# Side-chain swaps in a nanobody against a Clostridium cation transporter

A valine in one strand of the target, a cation transporter from Clostridium, offered its backbone for hydrogen bonding, near helices bearing both hydrophobic and charged residues. All structures here were computed models, and all binding outcomes were predictions drawn from them rather than measurements.

Target sequence, possibly a single domain: MENLKKHIFKHFAKVKVVHSMPGRLRLKLVNTSNIPEEYSYYIKYLKDALCILPGIDKVKFNHVIGTILIEYNVDKVYEEKILGWIDTIIKVGADNFQLIKDYGENNLQYVVDTLEQQLKDVVHKI

Starting nanobody: DVQLVESGGGLVQPGGSLRLSCAASGFIKYIRAMGWFRQAPGKEREFIGAIDRTIDFTYYAISERGRFTISRDNSKNTLYLQMNSLRPEDTAVYYCAATTWFFALIYDEDYYQYWGQGTLVTVSS

Co-folded model of the target and the binder:
Amino acid sequence: MENLKKHIFKHFAKVKVVHSMPGRLRLKLVNTSNIPEEYSYYIKYLKDALCILPGIDKVKFNHVIGTILIEYNVDKVYEEKILGWIDTIIKVGADNFQLIKDYGENNLQYVVDTLEQQLKDVVHKI
Amino acid sequence: DVQLVESGGGLVQPGGSLRLSCAASGFIKYIRAMGWFRQAPGKEREFIGAIDRTIDFTYYAISERGRFTISRDNSKNTLYLQMNSLRPEDTAVYYCAATTWFFALIYDEDYYQYWGQGTLVTVSS
């Protein structure tokens, strides 16, 4: 169980900040040259999860270089809160790994609805 | 880049104590975790403990809990390892490590990007 969780996180948890300025935060997916084609289709749900945090205006993914650009309203949210939200998104995914494994291919909407509700339940606590 | 420099190693008698320091410098703003590992001669590197800086929480290897304490000084960007009741089997090179990746597996050396050169601790009668 622990080794399987560790294996999955080698593909998803290696994200780092590469550039930050007011209103723009750029992240790099460390292993992006080998993103499996099936995971690209989950990018929409990642964008949706990020946008649950009030003040995030746009999320852009560059498939060629594997970067995520977050544009945000500096009057509504600040960098540290966005970083904490990213941590929260990753933690919710990790805590629900068995749900994702069991239902991700045959009932994706159930997984998405469950994770989205958990994120909405915690967003105002950050 | 991040640079890590350990200090405080040396020779100590069984039952003694040492305090190791790890000074971090360079682009340290986005460090999310720092930890201590050690490698005894002929053995694989093993986890001692780490601080998750995002939640200010410290994790220890179960076998080392109670004798070793990890602390930090944010004003100096320094991580400490206080080692008490030292035994000959604690003889090893002690390494400081750091990562800027989101959600590191704290005990897994593969998730640490930056490593110091190590400091030798010798515990002998």

Numbering runs sequentially along each chain, not by an antibody scheme. At the start, binder Phe102 in CDR3 made a backbone hydrogen bond to that valine, target Val15. In CDR1, Tyr30 lay against target Val17, Glu79 and Leu83, while Lys29 and Arg32 formed salt bridges with target Glu79 and Asp87, respectively. Each variant was made from the best binder so far, the current lead, and compared with it.

## 1. Thr100 to Trp and Tyr107 to His

The predicted outcome of Thr100 to Trp with Tyr107 to His was a loss of target engagement. Binder Thr100 had only grazed target Val15 and Lys16, while Tyr107 had packed against and hydrogen-bonded to target Glu2. The variant could not be placed reliably and was dropped. Either added bulk at 100 or disruption of the Glu2 contact could have been responsible.

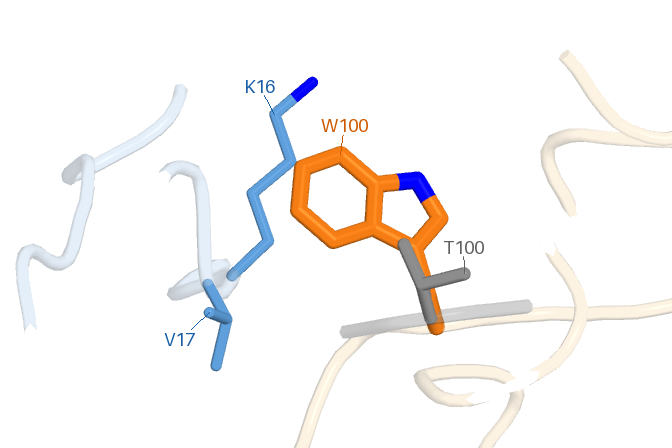
Thr100 to Trp overlaid on the earlier pose, with the old side chain gray, the new one orange, and target Lys16 and Val17 blue. Each close-up shows one of several predicted models, with close polar atoms joined by dashes; some don't hold up in repeat predictions, and the text doesn't count them.

## 2. Asp52 to Thr and Trp101 to Tyr

For Asp52 to Thr with Trp101 to Tyr, predicted binding improved greatly, and both swaps were carried forward. Binder position 52 made no stable target contact in either form, and Tyr101 met target Lys14, Lys16 and Val30 as tryptophan had. Elsewhere, binder Arg32 and Arg53 gained salt bridges to target Glu80, Arg32 reached target Leu83, and binder Tyr111 lost a hydrogen bond to the backbone of target Lys6. The benefit may therefore have been indirect, and neither swap could be credited alone.

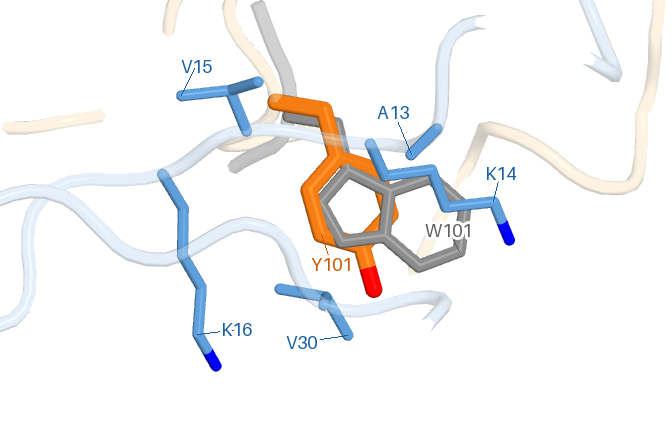
Trp101 to Tyr beside target Lys14, Lys16 and Val30.

## 3. Thr54 to Asn, Phe103 to Leu and Tyr111 to Asp

What Thr54 to Asn, Phe103 to Leu and Tyr111 to Asp did together was boost predicted binding, and all three entered the current lead. Binder position 54 stayed against target Gly84 but moved its hydrogen bond from Asp87 to Glu80. Position 103 left target Phe9 and Ile90 for Lys14, and Asp111 added a salt bridge to that lysine, which tyrosine had merely touched. The new charge pair plausibly helped, although it was not tested alone. The gain came despite binder Phe102 losing target Lys16 and Val17, and binder Asp108 losing a salt bridge to target Lys10.

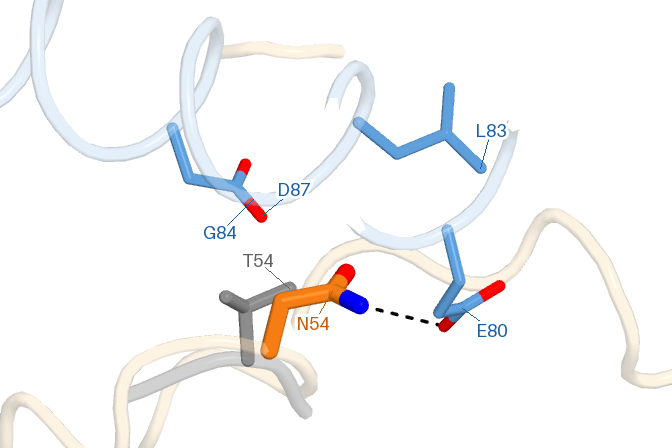
Thr54 to Asn with target Glu80, Gly84 and Asp87.

## 4. Leu103 to Glu and Leu105 to Trp

With Leu103 to Glu and Leu105 to Trp, the binder's modeled hold on the target loosened sharply. These CDR3 leucines had rested on target Lys14 and Phe9, respectively, and no dependable pose emerged without them. A partly buried carboxylate or an oversized indole may have disturbed the loop. Both leucines were retained.

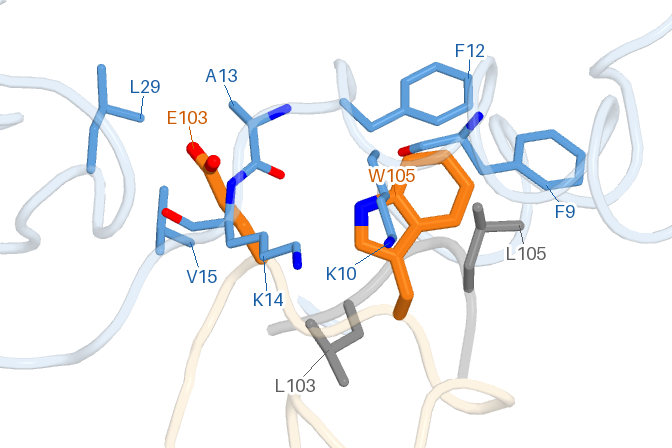
Leu103 to Glu and Leu105 to Trp overlaid on the earlier pose, near target Phe9, Lys14 and Val15.

## 5. Asp108 to His

Asp108 to His was predicted to leave the binder about as potent as the current lead, and was not adopted. Aspartate had leaned on target Lys6, whereas histidine found no lasting partner. Binder Asn54 gained target Leu83, and Leu103 gained target Val15 and Ile86, while binder Arg32, Tyr101 and Phe102 lost target Leu83, Lys16 and Val15, respectively. These shifts may have offset one another.

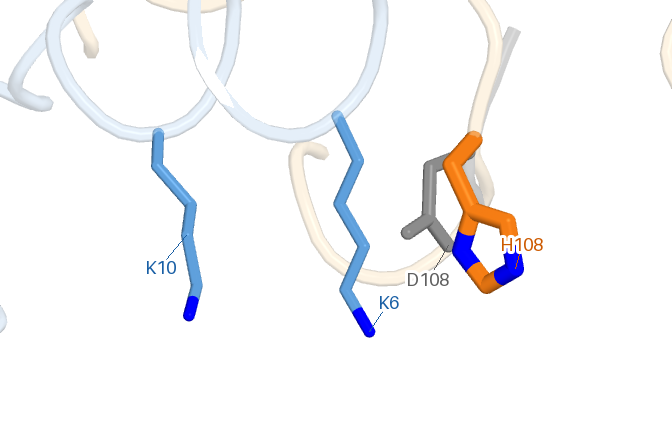
Asp108 to His near target Lys6 and Lys10.

## 6. Arg32 to Ile

In silico, Arg32 to Ile lowered affinity substantially, so arginine stayed. Binder Arg32 had packed against target Leu83, and the variant had no credible pose. That contact alone hardly explained the result, since variant 5 lost it without penalty. Arg32 had also paired with target Asp87 or Glu80 in earlier models, suggesting that its reach and positive charge suited this acidic helix.

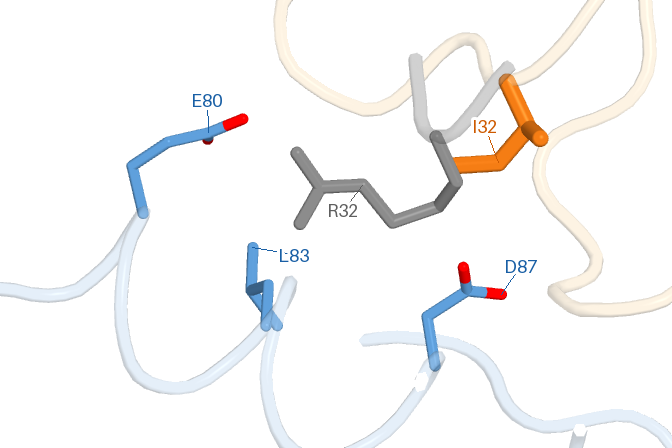
Arg32 to Ile with target Glu80, Leu83 and Asp87.

## 7. Asn54 to Ser, Ala104 to Ser and Leu105 to Asp

The computed outcome of Asn54 to Ser, Ala104 to Ser and Leu105 to Asp was weaker engagement, and none was kept. Binder position 54 lost its hydrogen bond to target Glu80 and its contact with Gly84, and position 105 lost target Phe9. Position 104 remained marginal, brushing target Lys14 instead of Ile90 and Ala94. Binder Phe57 gained target Thr88, and Leu103 moved from target Lys14 to Ile90. Ser54 may have been too short, or Asp105 ill suited to an aromatic neighbor.

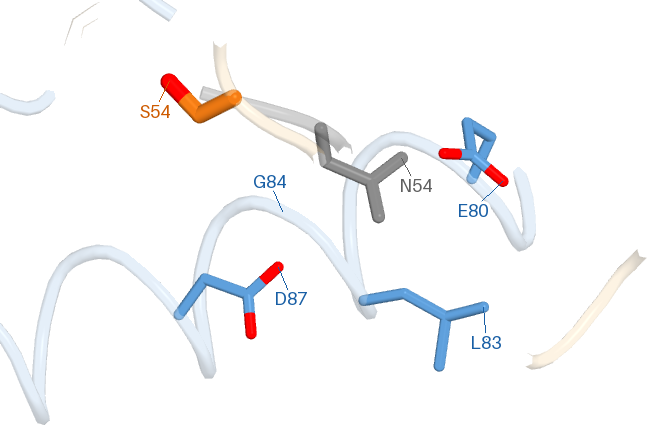
Asn54 to Ser beside target Glu80, Leu83 and Gly84.

## 8. Phe57 to Glu

After Phe57 to Glu, predicted binding persisted essentially unchanged, and the current lead stood. Both side chains at this CDR2 position lay against target Lys91. Glutamate gained no salt bridge there, showing that opposite charges placed side by side need not pair.

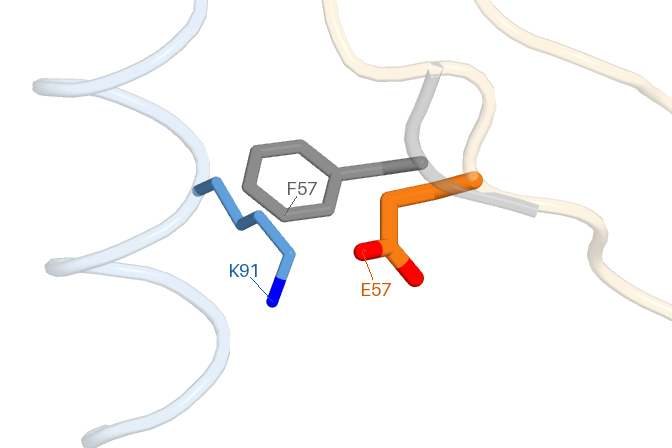
Phe57 to Glu next to target Lys91.

## 9. Tyr30 to Glu

What Tyr30 to Glu did was reduce predicted binding severely, and it was discarded. Binder Tyr30 had covered target Val17, Glu79 and Leu83 and hydrogen-bonded to Glu79, but the variant could not be positioned with confidence. Glutamate probably removed a broad packing surface while bringing negative charge up to Glu79.

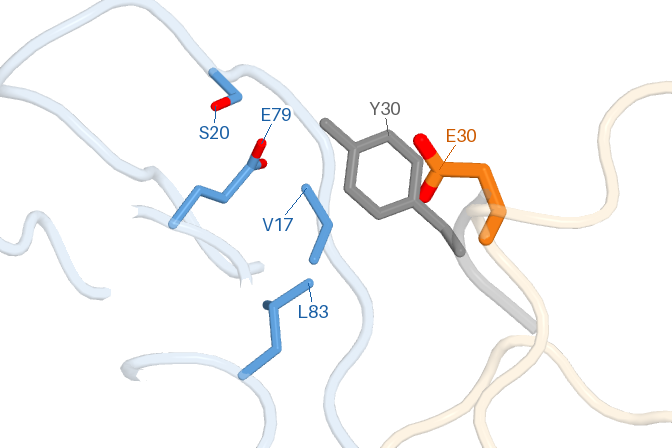
Tyr30 to Glu overlaid on the earlier pose, with target Val17, Glu79 and Leu83.

## 10. Phe102 to Pro

With Phe102 to Pro, the binder's computed hold loosened greatly, so phenylalanine remained. Binder Phe102 had combined its backbone hydrogen bond to target Val15 with packing against Val15, Leu83, Ile86, Asp87 and Ile90. No trustworthy pose was found for the variant. Proline lacks both an amide hydrogen and an aromatic ring, and it restricts the backbone, so it may have undone the strand pairing and helix packing at once.

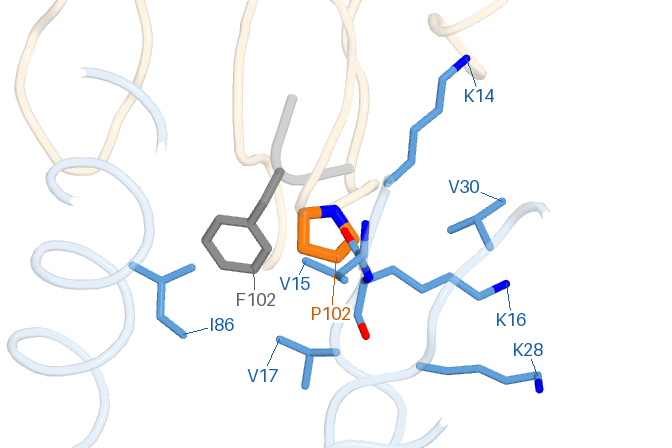
Phe102 to Pro overlaid on the earlier pose, with target Val15, Lys16, Val17 and Ile86.

## 11. Lys29 to Asn, Tyr30 to Asn and Asn54 to Asp

Lys29 to Asn, Tyr30 to Asn and Asn54 to Asp were predicted to render the binder far less potent, and were rejected. The original residues had supplied a salt bridge to target Glu79, hydrogen bonds to Glu79 and Glu80, and packing against Val17, Leu83 and Gly84. The variant's placement was uncertain. Losing a positive charge and a ring while adding a carboxylate probably suited the acidic helix poorly, but the effects could not be separated.

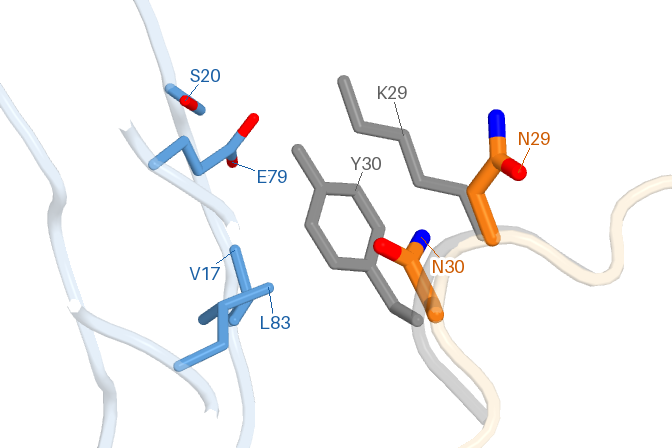
Lys29 to Asn and Tyr30 to Asn overlaid on the earlier pose, near target Val17, Glu79 and Leu83.

## 12. Tyr30 to Glu and Leu103 to Pro

In silico, Tyr30 to Glu with Leu103 to Pro lowered affinity steeply, leaving the current lead in place. Binder Tyr30 had contacted target Val17, Glu79 and Leu83, and Leu103 had touched target Lys14, but the variant yielded no reliable complex. Because Glu30 alone had produced a large predicted loss, little could be learned about Pro103.

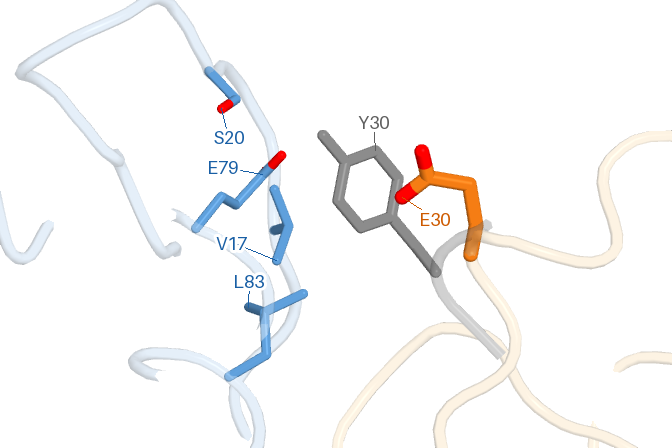
Tyr30 to Glu overlaid on the earlier pose, among target Val17, Ser20, Glu79 and Leu83.

## 13. Thr100 to Met

The predicted outcome of Thr100 to Met was no appreciable change in engagement, and threonine was kept. Both binder residues merely skimmed target Val15 and Lys16. The longer, flexible side chain was apparently accommodated without finding more surface to pack against.

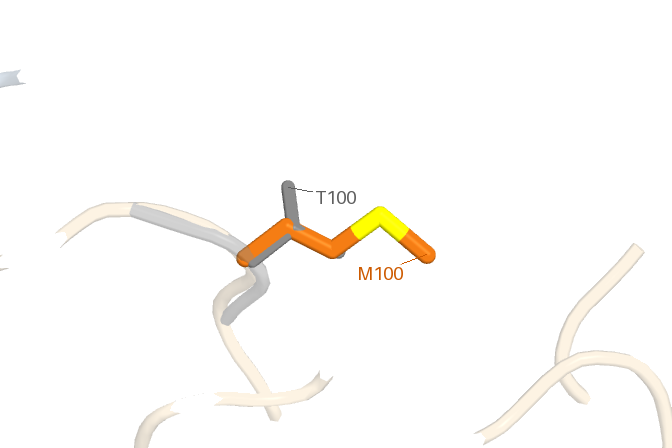
Thr100 to Met, with no target residue close enough to be drawn.

## 14. Tyr30 to Trp

For Tyr30 to Trp, modeled binding stayed about level with the current lead, which was retained. Tryptophan preserved the packing against target Val17, Glu79 and Leu83 and added Ser20, but lost the hydrogen bond to Glu79. Binder Ala104 also gained target Ala13. Set beside the glutamate swap, this suggested that a large aromatic surface mattered more at position 30 than the hydrogen bond.

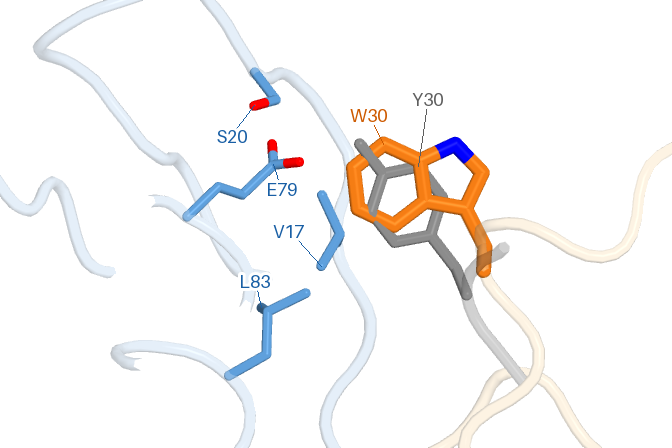
Tyr30 to Trp with target Val17, Ser20, Glu79 and Leu83.

## 15. Tyr101 to Leu

What Tyr101 to Leu did was strengthen predicted binding, and this variant became the current lead. Tyrosine had touched target Lys16 and Val30, whereas leucine touched only Val30. Binder Tyr59 gained a hydrogen bond to target Glu2, binder Asn54 replaced Arg32 against target Leu83, and binder Leu103 left target Lys14 for Val15, where binder Phe102 lost its packing. A compact aliphatic residue may have fitted Val30 better and let the surrounding loops settle.

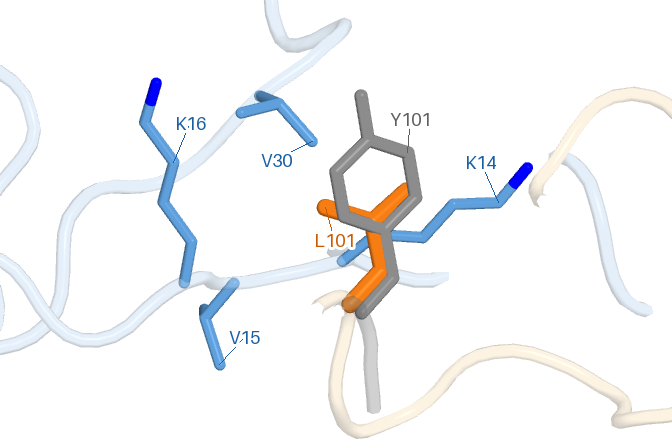
Tyr101 to Leu beside target Lys14, Lys16 and Val30.

## 16. Arg53 to Ile and Leu101 to His

With Arg53 to Ile and Leu101 to His, the binder's predicted hold loosened, and neither swap was kept. Binder Arg53 had lightly touched target Glu80, while isoleucine made no persistent contact. His101 reached target Lys16 as well as Val30, but binder Tyr59 lost its hydrogen bond to target Glu2, and binder Leu105 and Tyr107 lost target Lys5 and Glu2, respectively. The polar ring at 101, the lost charge at 53, or both may have contributed.

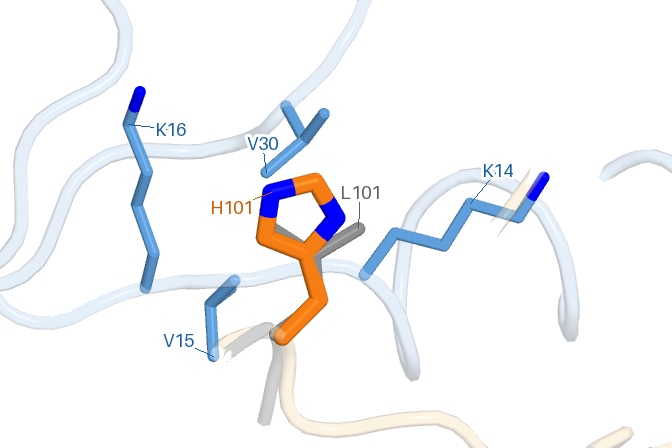
Leu101 to His near target Lys14, Lys16 and Val30.

## 17. Leu101 to Tyr and Asp108 to Ser

Leu101 to Tyr with Asp108 to Ser was predicted to render the binder less potent, and was set aside. Tyr101 contacted target Lys14, Lys16 and Val30, where leucine had met only Val30, and position 108 lost target Lys6. Binder Leu103 gained target Ile90, but binder Tyr59 lost its hydrogen bond to target Glu2, and binder Phe102 and Ala104 lost target Asp87 and Lys14, respectively. The result agreed with the preference for leucine in variant 15, although Ser108 may also have mattered.

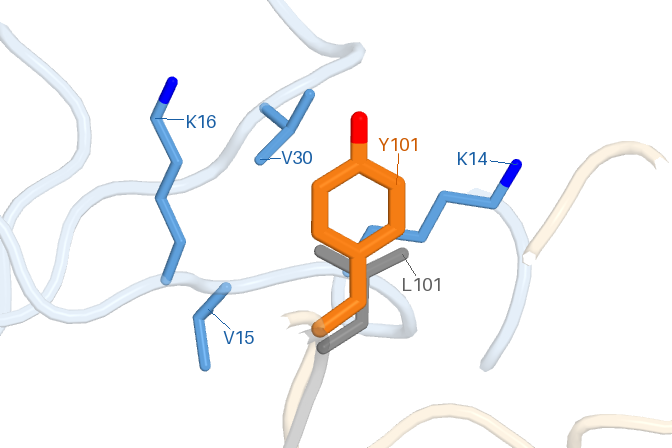
Leu101 to Tyr with target Lys14, Val15, Lys16 and Val30.

## The final design and the target's preferences

Variant 15 was the best overall, with a confidently modeled interface and far better predicted binding than the start. It carried Asp52 to Thr, Thr54 to Asn, Trp101 to Leu (by way of Tyr), Phe103 to Leu and Tyr111 to Asp.

Final nanobody: DVQLVESGGGLVQPGGSLRLSCAASGFIKYIRAMGWFRQAPGKEREFIGAITRNIDFTYYAISERGRFTISRDNSKNTLYLQMNSLRPEDTAVYYCAATTLFLALIYDEDDYQYWGQGTLVTVSS

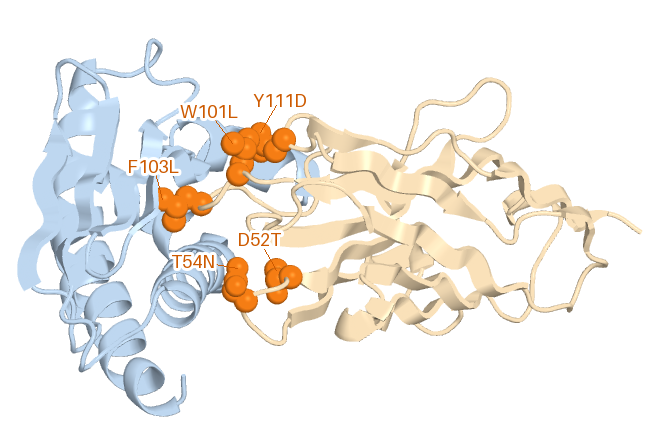
The final complex, with the target pale blue, the binder pale orange and the side chains that differ from the start as orange spheres.

The predictions favored a binder built on three positions: a large aromatic residue at 30 against target Val17, Glu79 and Leu83; arginine at 32 near target Asp87; and phenylalanine at 102, bonded to the backbone of target Val15 and packed against Leu83, Ile86 and Asp87. At binder position 101, beside target Val30, they preferred leucine to tyrosine.

Support for other binder residues came only from combined swaps. These included the leucines at 103 (against target Val15, Leu46 and Ile86) and 105 (against target Lys5 and Phe9), Asn54 beside target Leu83, and Lys29 and Asp111, paired with target Glu79 and Lys14. Glu57, Met100 and His108 in the binder were tolerated without predicted gain.

The models argued most clearly against glutamate at binder position 30, isoleucine at 32 and proline at 102. More tentatively, they disfavored acidic residues at 103 or 105 and the removal of positive charge facing the target's acidic helix.